The target was the phosphocarrier protein HPr from a Gammaproteobacteria bacterium.

Target sequence: MSEPMVIRHCCKIVNNHGLHTRSAAAIVELAKRFQCSIVLSSDKGESDATDMLRLMLLEASIDKEICIEASGEGAKEAVIAMTELIETGFGE

Starting antibody Fv, numbered sequentially along each chain (H: marks heavy-chain residues, L: marks light-chain residues, and target residues have no prefix): VH: QVQLVESGGGSVQPGRSLRLSCEASGFTFSNSDMHWVRQPPGKGLEWVSSIARSGRDAAYADSVKGRFTISRDNARNSLYLQMNSLRLEDTAFYYCAKDADGPGYSGRGFDYWGQGTLVTVSS VL: QSVLTQPPSASGTPGQRVTISCSGSSSDFGEAYVYWYQQLPGTAPKLLIYRNDERPSGVPDRFSGSRSGTSASLAISGLRSEDEADYYCAAQDKYVVLIYVFGTGTKVTVL

Co-folded model of the target and the binder:
């Protein structure tokens, strides 16, 4: 039985508006490119990366840390891609 | 106040089993990954096993794979280590340790440790 | 199983600066974070440094960490008698969580 691998990384929100409708939509679109399940979390809770309403409930404003977690095939690539999206400010 | 209290250590012969417990308090247990680290008397620290905050994923050092099983009960704030097929080299103090809580604390290492419980494996 | 290499001992007089190296393979140090733990005699370890060079609240700034390639270092400036302890580095991959490796440990003696 192979050892399960949990991929997790935390990064800071860098855009002024933080996680809002447009940036949440960007997360959802990116998550659709991967087969693995992706979860984002903040000190307010956690959300599947495809659940736009729950993403906004994370209340992730500028300078807040948000953590990305995935497991299974493609998980490291997914977490890296999501980290890059967040660290570039969602292209804003 | 964060507390981690290990129990279940003792003396056993090679090939026998022991189950260690760690009772946690003073923090939200279900938000933290949990770890077992051992230290043979007079020697260095060795990572043994970790379990994710959900309890669904675990990792083991090569030296214990297939013999030890980590588990947790988030409703009882308890961490366990089932140690089967014990060997002389498993003799050590076994520490329970927590990761830092929640987001913003990932990658912050083991911020609280118990005082350890001694496991002695001898003929 | 992997282990990070540290010198077995280091020493200094009060007020001096002591450094402790920690080295590993590229697979141990790849995109890993390095941590440092202090273990005073007869006690459980205490976290000193996380994420290569960050200090938890309550750790004095005379403890500092650094990382370069497959090597890391802990520096203790202004050495005090209370710093006499064993020091361990540890590594965890930046992304692959739950898997850790500890260093061999360094006994620091204050002369």
């Amino acid at each position: 039985m192979s050892e399960p691998m949990v991929i997790r990384h935390c990064c800071k929100i860098v855009n002024n508006h933080g996680l809002h409708t447009r940036s949440a939509a960007a997360i959802v679109e990116l998550a659709k490119r991967f087969q693995c399940s992706i979860v984002l979390s903040s000190d307010k809770g956690e959300s599947d990366a495809t659940d736009m309403l729950r993403l906004m409930l994370l209340e992730a404003s500028i300078d807040k840390e948000i953590c990305i977690e995935a497991s299974g095939e493609g998980a490291k690539e997914a977490v890296i891609a999501m980290t890059e999206l967040i660290e570039t400010g969602f292209g804003e | 106040q964060v507390q981690l209290v290990e129990s279940g250590g003792g003396s056993v012969q090679p090939g026998r089993s022991l189950r260690l417990s760690c009772e946690a308090s003073g923090f939200t247990f279900s938000n933290s990954d949990m770890h077992w680290v051992r230290q043979p008397p007079g020697k260095g620290l060795e990572w043994v096993s970790s379990i994710a905050r959900s309890g669904r994923d675990a990792a083991y050092a090569d030296s214990v794979k297939g013999r030890f099983t980590i588990s947790r009960d988030n409703a009882r704030n308890s961490l366990y280590l089932q140690m089967n097929s014990l060997r002389l080299e498993d003799t050590a103090f076994y520490y329970c340790a927590k990761d830092a809580d929640g987001p913003g604390y990932s990658g912050r290492g083991f911020d609280y440790w118990g005082q350890g419980t001694l496991v002695t494996v001898s003929s | 199983q992997s282990v990070l290499t540290q010198p077995p001992s280091a020493s200094g007089t009060p007020g001096q600066r002591v450094t402790i190296s920690c080295s590993g393979s590229s697979s141990d140090f790849g995109e890993a974070y390095v941590y440092w733990y202090q273990q005073l005699p007869g006690t459980a370890p205490k976290l000193l440094i996380y994420r290569n060079d960050e200090r938890p609240s309550g750790v004095p700034d005379r403890f500092s960490g650094s990382r370069s390639g497959t090597s890391a270092s802990l520096a203790i400036s202004g050495l005090r008698s209370e710093d006499e302890a064993d020091y361990y580095c540890a590594a965890q991959d930046k992304y692959v969580v739950l898997i850790y490796v500890f260093g061999t440990g360094t006994k620091v003696t204050v002369l």

All structures were predicted, and every statement about binding rests on computation from them rather than on measurement.

The first candidate combined H:S106F + L:V96I. H:S106, in CDR-H3, had rested against C10, and L:V96, in CDR-L3, against M5 and I7. Predicted binding was essentially unchanged, and the starting design remained the incumbent. The phenylalanine spread across R8, C10, C67 and E69, while the isoleucine kept the valine's partners. New polar contacts formed elsewhere, but L:L98 left V6, so gains and losses may have cancelled.

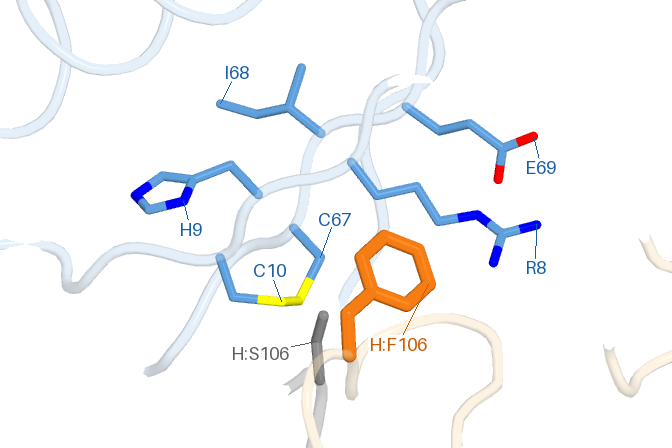
H:S106F near R8, C10, C67 and E69, with the old side chain in gray, the new one in orange and target residues in blue. Only one of the repeated predictions is pictured each time, with dashes for its possible hydrogen bonds; a bond that most other predictions lack is treated as absent in the text.

In H:A59N + L:V97I, the CDR-H2 alanine had only grazed E3, whereas the valine had packed against V6 and R8 and shared a backbone hydrogen bond with V6. Computed binding went down. The asparagine added nothing, and the isoleucine kept the packing but lost the hydrogen bond. That loss was a plausible cause, although neither mutation was tested alone.

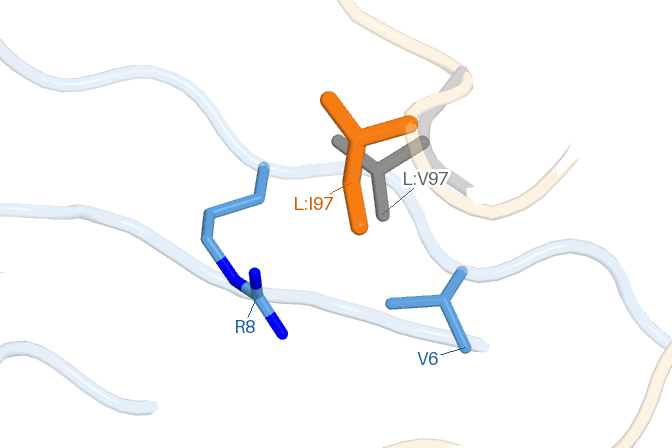
L:V97I beside V6 and R8.

H:D57G removed a CDR-H2 aspartate that had lain against V6. Predicted binding was improved, and this candidate became the incumbent. The glycine only brushed E3, P4 and V6, and L:K94 lost touch with H9, so added contact did not explain the gain. Removing a negative charge from beside hydrophobic V6 and acidic E3 may have helped.

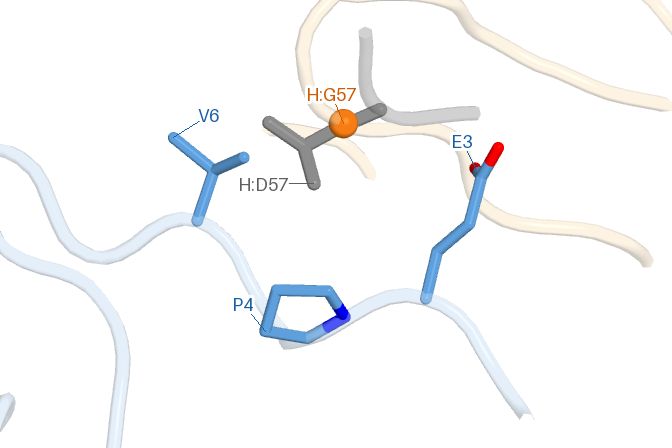
H:D57G near E3, P4 and V6.

L:L98V shortened a CDR-L3 leucine that also packed on V6. Computed binding fell sharply. The valine made no stable contact with the target, and new heavy-chain contacts with V6, R8 and E65 did not compensate. In this version of the loop, the leucine's reach seemed necessary.

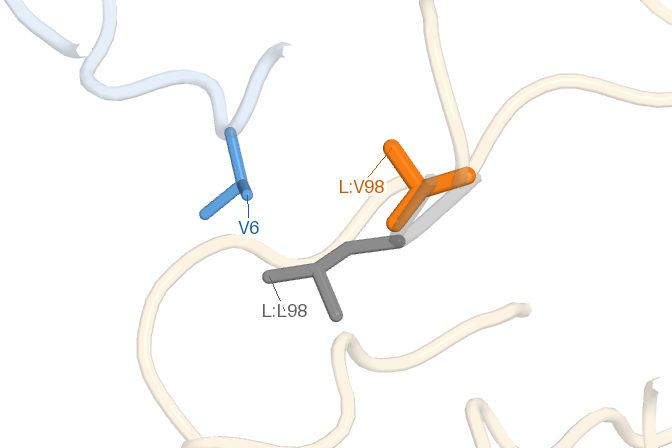
L:L98V and target residue V6.

H:D33Y replaced the CDR-H1 aspartate that formed a salt bridge with R8. The result was a large reduction in predicted binding. The tyrosine packed on R8 and hydrogen-bonded to E69, and L:E31 gained a salt bridge with K76. A neutral ring was probably a poor substitute for a carboxylate beside R8, especially with the positive H:R53 nearby.

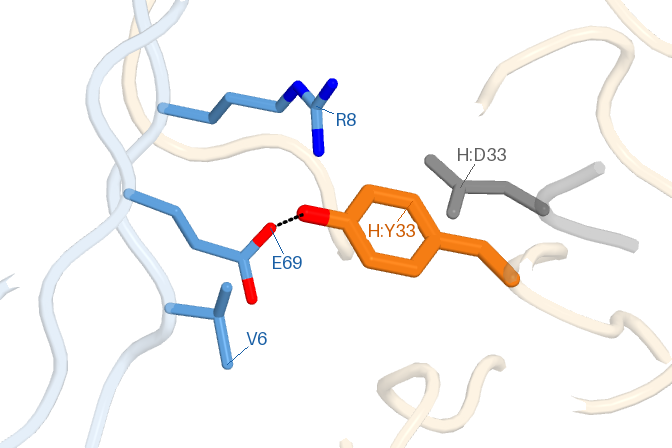
H:D33Y among V6, R8 and E69.

Next came H:G104L + H:Y105V + L:Y95T. The two CDR-H3 residues had only skimmed the strands around C10, E65 and C67. L:Y95 had packed against I7, H9 and the helical residues K76, V79 and I80, with a backbone hydrogen bond to R8. Predicted binding was reduced. The pose shifted, the leucine settled on S41, S42, D43 and C67, the valine lost contact, and the threonine kept only the backbone bond. Losing the aromatic ring was a likely, though unisolated, cost.

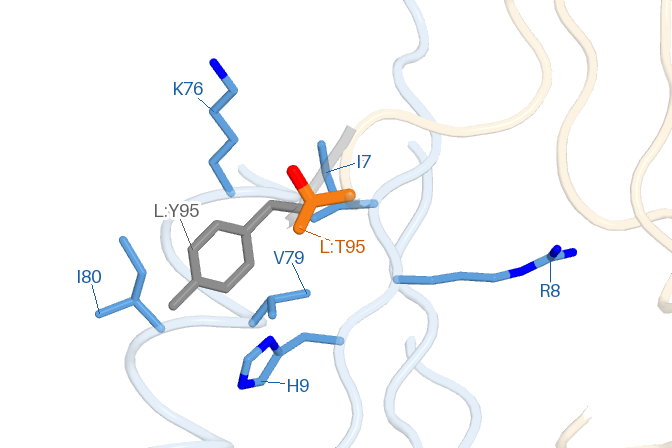
L:Y95T with I7, R8, H9, K76, V79 and I80.

H:G57S + H:G104I + L:V97N altered two glycines with only marginal contacts, along with the valine that held V6 and R8. Computed binding dropped steeply. No reliable pose emerged, so the contacts offered no explanation and no single mutation could be blamed.

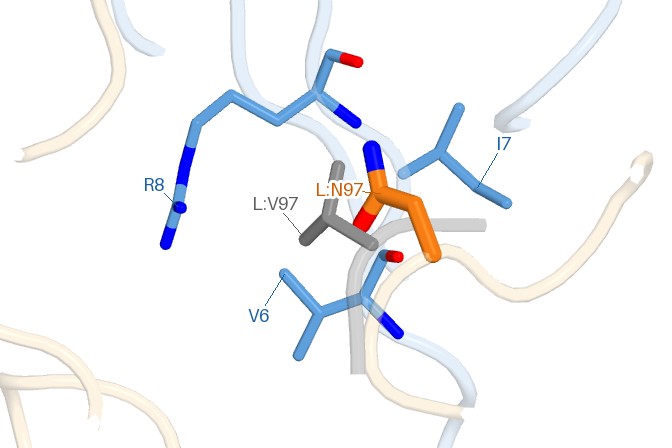
L:V97N, laid onto the earlier design's pose, beside V6, I7 and R8.

H:G104T changed only the glycine that hovered near C10, S41, S42, E65 and C67. Computed binding went up, making this the new incumbent. The threonine packed on S42, D43 and E65, and neighbouring H:P103 gained a backbone hydrogen bond to S41. L:K94 regained H9, while L:Y95 let go of I7. A small hydroxyl-bearing side chain appeared to suit this polar patch, and its branching may have steadied the loop.

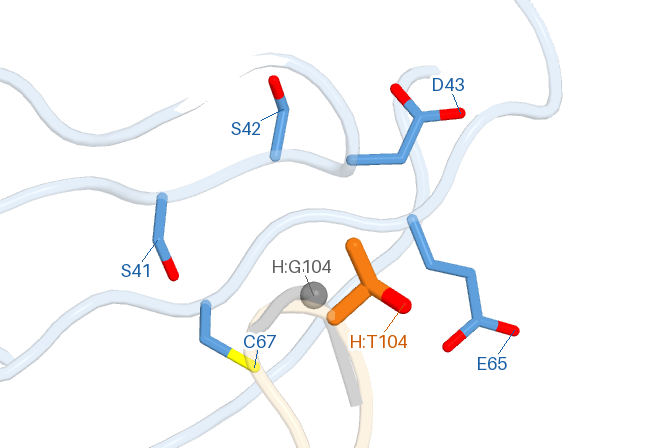
H:G104T against S41, S42, D43, E65 and C67.

H:A100P + H:D101S changed a CDR-H3 alanine with no lasting target contact and an aspartate that scarcely reached R8. Predicted binding was improved again, and both mutations were carried forward. H:S101 and H:S106 now hydrogen-bonded to R8, although the contact of L:V97 with V6 and a salt bridge between H:R53 and E69 were lost. The proline stayed clear of the target but may have stiffened the loop; its share of the gain could not be separated from the serine's.

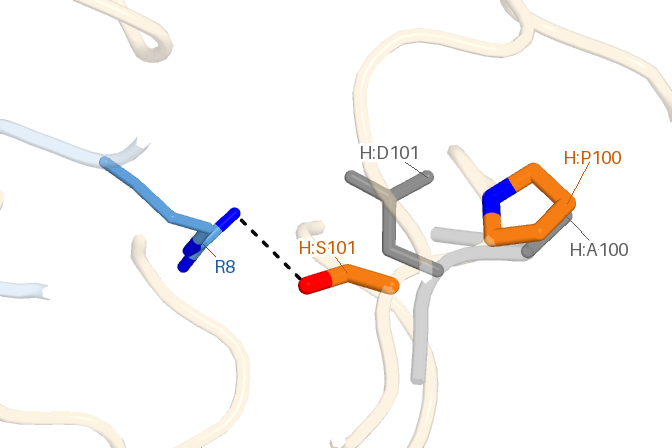
H:A100P + H:D101S near R8.

In H:A58P + L:D93G + L:Y95K, the alanine had been barely in reach of E3 and P4, the aspartate had formed a salt bridge with K76, and the tyrosine had covered H9, K76, V79 and I80. Predicted binding was greatly reduced, and no dependable pose was found. Removing a negative charge and adding a positive one near K76, while losing the ring, could have been responsible, as could a proline distorting CDR-H2.

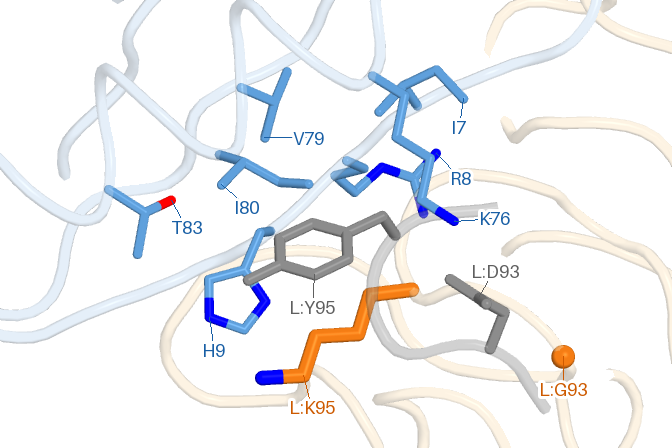
L:D93G + L:Y95K, laid onto the earlier design's pose, near H9, K76, V79 and I80.

H:T104Y put an aromatic ring where threonine had packed on S42, D43 and E65. Computed binding went down by a wide margin. The tyrosine kept S42 and D43 but not E65, and H:S106 lost its hydrogen bond to R8. The ring was probably too bulky for the loop to sit as before.

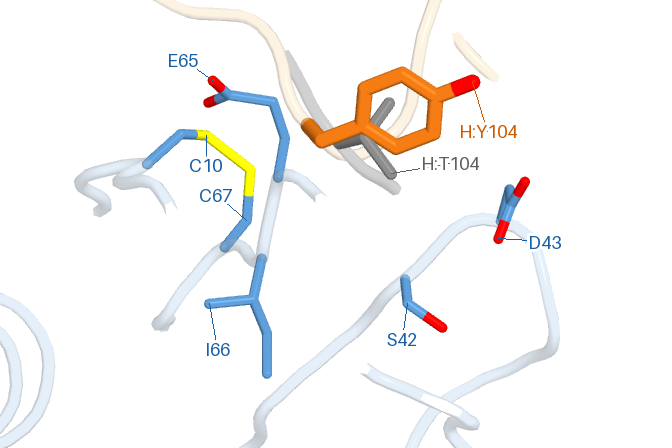
H:T104Y beside S42, D43, E65 and C67.

L:K94L exchanged the CDR-L3 lysine lying against H9 for leucine. This reduced predicted binding. The leucine made only glancing contact with R8 and H9, suggesting that the longer, flexible lysine reached the histidine more easily.

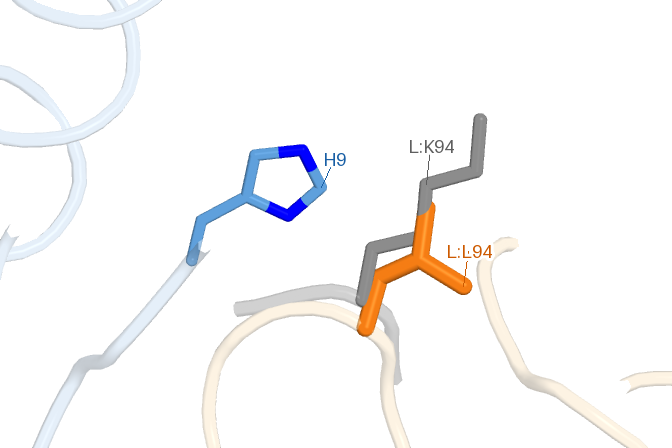
L:K94L next to H9.

H:P103S + H:T104Q + L:V96F changed the proline whose backbone bonded to S41, the threonine on S42, D43 and E65, and the valine on M5 and I7. A large fall in computed binding followed. The serine and glutamine both hydrogen-bonded to D43, the glutamine also made a backbone bond with E65, and the phenylalanine kept M5 and I7. However, the bonds from position H:103 to S41 and from H:S106 to R8 disappeared, hinting that CDR-H3 had settled less favorably despite its new partners.

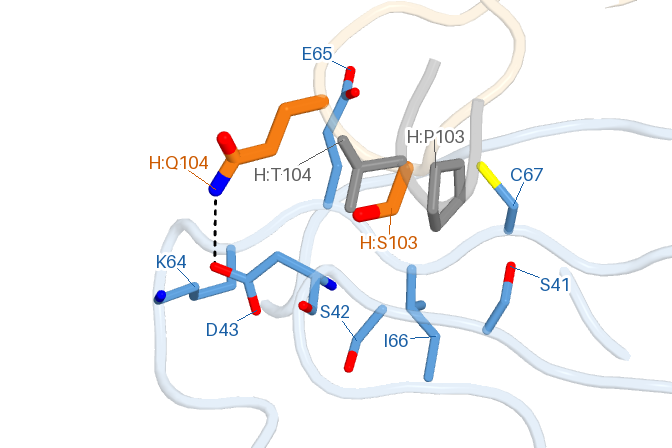
H:P103S + H:T104Q near S41, S42, D43 and E65.

H:Y105M replaced a tyrosine that only lightly touched C10 and C67. Predicted binding was reduced. The methionine just reached E65, and its neighbours rearranged: H:P103 traded its bond with S41 for packing on S42 and C67, and H:T104 left S42 and D43 while gaining a backbone bond to E65. The tyrosine's role may therefore have been to support the loop's shape.

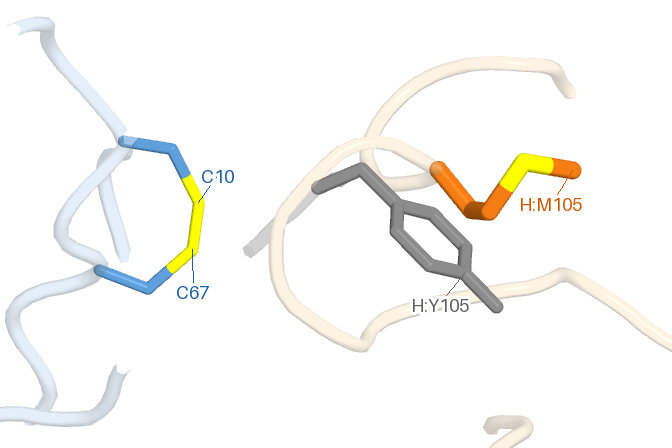
H:Y105M near C10 and C67.

In L:Y33L + L:V97Y + L:L98G, the CDR-L1 tyrosine had grazed H9, the valine had packed on R8, and the leucine had packed on V6. Computed binding rose, and all three mutations entered the incumbent. L:Y97 packed on M5, V6 and R8 and formed backbone hydrogen bonds with M5 and V6. M5 left L:V96 and gained H:D33, H:A52 and H:A59 as partners. L:L33 made no steady contact, and L:G98 barely met M5. The glycine may have made room for the tyrosine to take over V6, which would reconcile this result with L:L98V, but the mutations were only tested together.

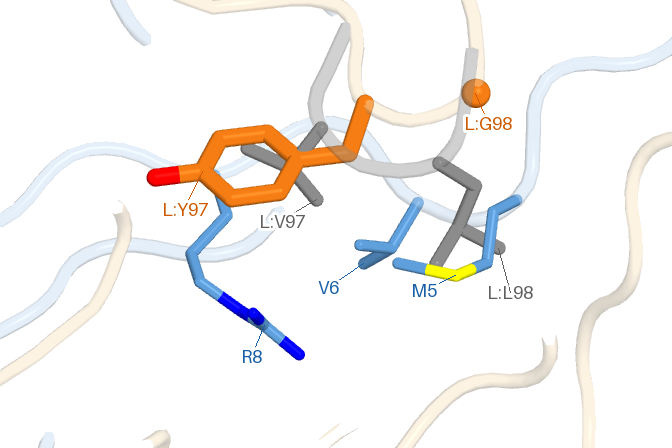
L:V97Y + L:L98G along M5, V6 and R8.

L:Y95I substituted an aliphatic side chain for the ring on H9, K76, V79 and I80. Predicted binding was much reduced. The backbone bond to R8 survived, but all four packing contacts vanished, and CDR-H3 lost contacts with R8, D43 and E65. Hydrophobicity alone was apparently insufficient without the tyrosine's length and flat surface.

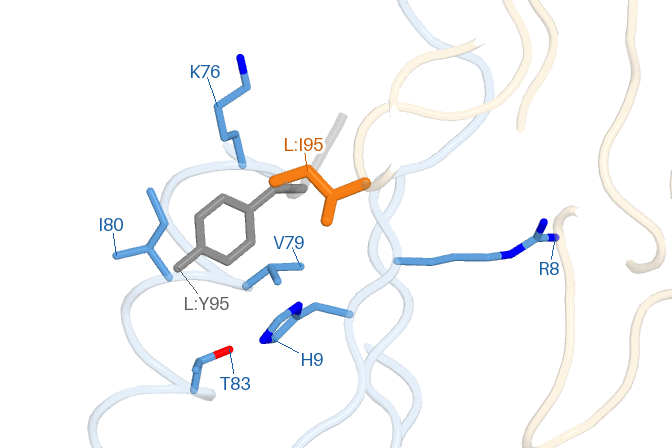
L:Y95I with R8, H9, K76, V79 and I80.

H:A52G + L:Y100F removed a methyl group that packed on M5 and the hydroxyl of a tyrosine at the fringe of the same residue. Computed binding went down markedly, and the complex had no trustworthy pose. These small deletions may have disturbed the site around M5, though their separate effects remained unknown.

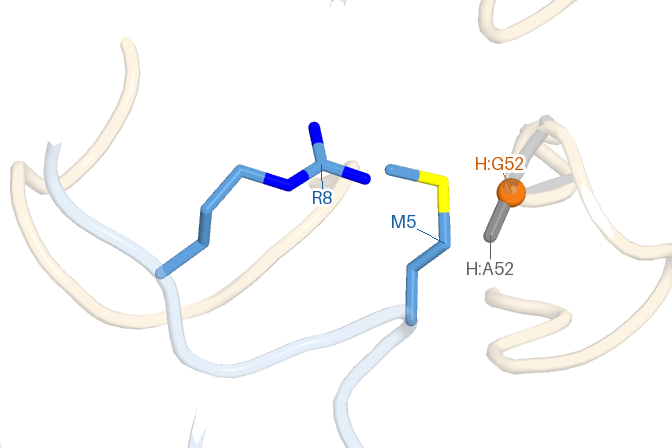
H:A52G, laid onto the earlier design's pose, near M5 and R8.

H:T104G restored the original glycine in place of the threonine on S42, D43 and E65. Predicted binding was reduced. The glycine made a backbone bond to E65, but H:P103 lost its bond to S41, and both H:S101 and H:S106 lost theirs to R8. This supported the inference that threonine helped organize the whole loop.

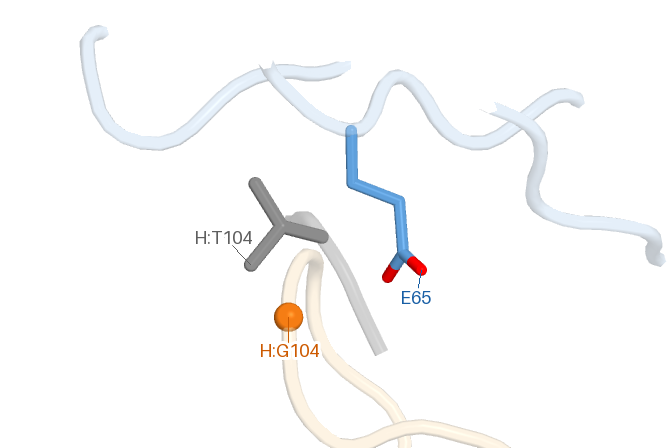
H:T104G near E65, with the old binder laid onto the new pose.

The best design overall carried H:D57G + H:A100P + H:D101S + H:G104T + L:Y33L + L:V97Y + L:L98G. Its interface was modelled with confidence, and its predicted binding was greatly improved over the start.

Final sequence: VH: QVQLVESGGGSVQPGRSLRLSCEASGFTFSNSDMHWVRQPPGKGLEWVSSIARSGRGAAYADSVKGRFTISRDNARNSLYLQMNSLRLEDTAFYYCAKDPSGPTYSGRGFDYWGQGTLVTVSS VL: QSVLTQPPSASGTPGQRVTISCSGSSSDFGEALVYWYQQLPGTAPKLLIYRNDERPSGVPDRFSGSRSGTSASLAISGLRSEDEADYYCAAQDKYVYGIYVFGTGTKVTVL

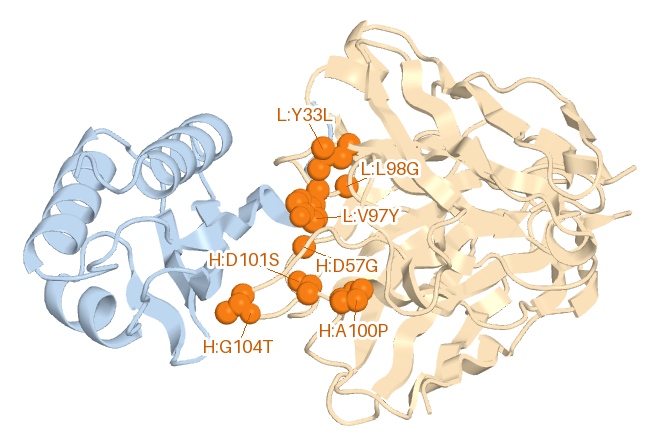
The final complex, with the target in pale blue, the binder in pale orange and side chains that differ from the start as orange spheres.

The predictions favored a binder centred on the target strand from M5 to H9. R8 was best served by a carboxylate at H:33, with serines at H:101 and H:106 supplying hydrogen bonds. CDR-L3 paired with the strand's backbone through two tyrosines: L:Y95 reached across H9 to the helix at K76, V79 and I80, and L:Y97, accompanied by glycine at L:98, covered M5, V6 and R8. Alanines at H:52 and H:59 lined M5, a long lysine at L:94 met H9, and acidic L:E31 paired with K76. At the polar patch of S41, S42, D43 and E65, the models preferred threonine at H:104, flanked by proline and tyrosine. They disfavored aspartate rather than glycine at H:57, losing the charge at H:33 or the ring at L:95, and either a bulky side chain or none at H:104.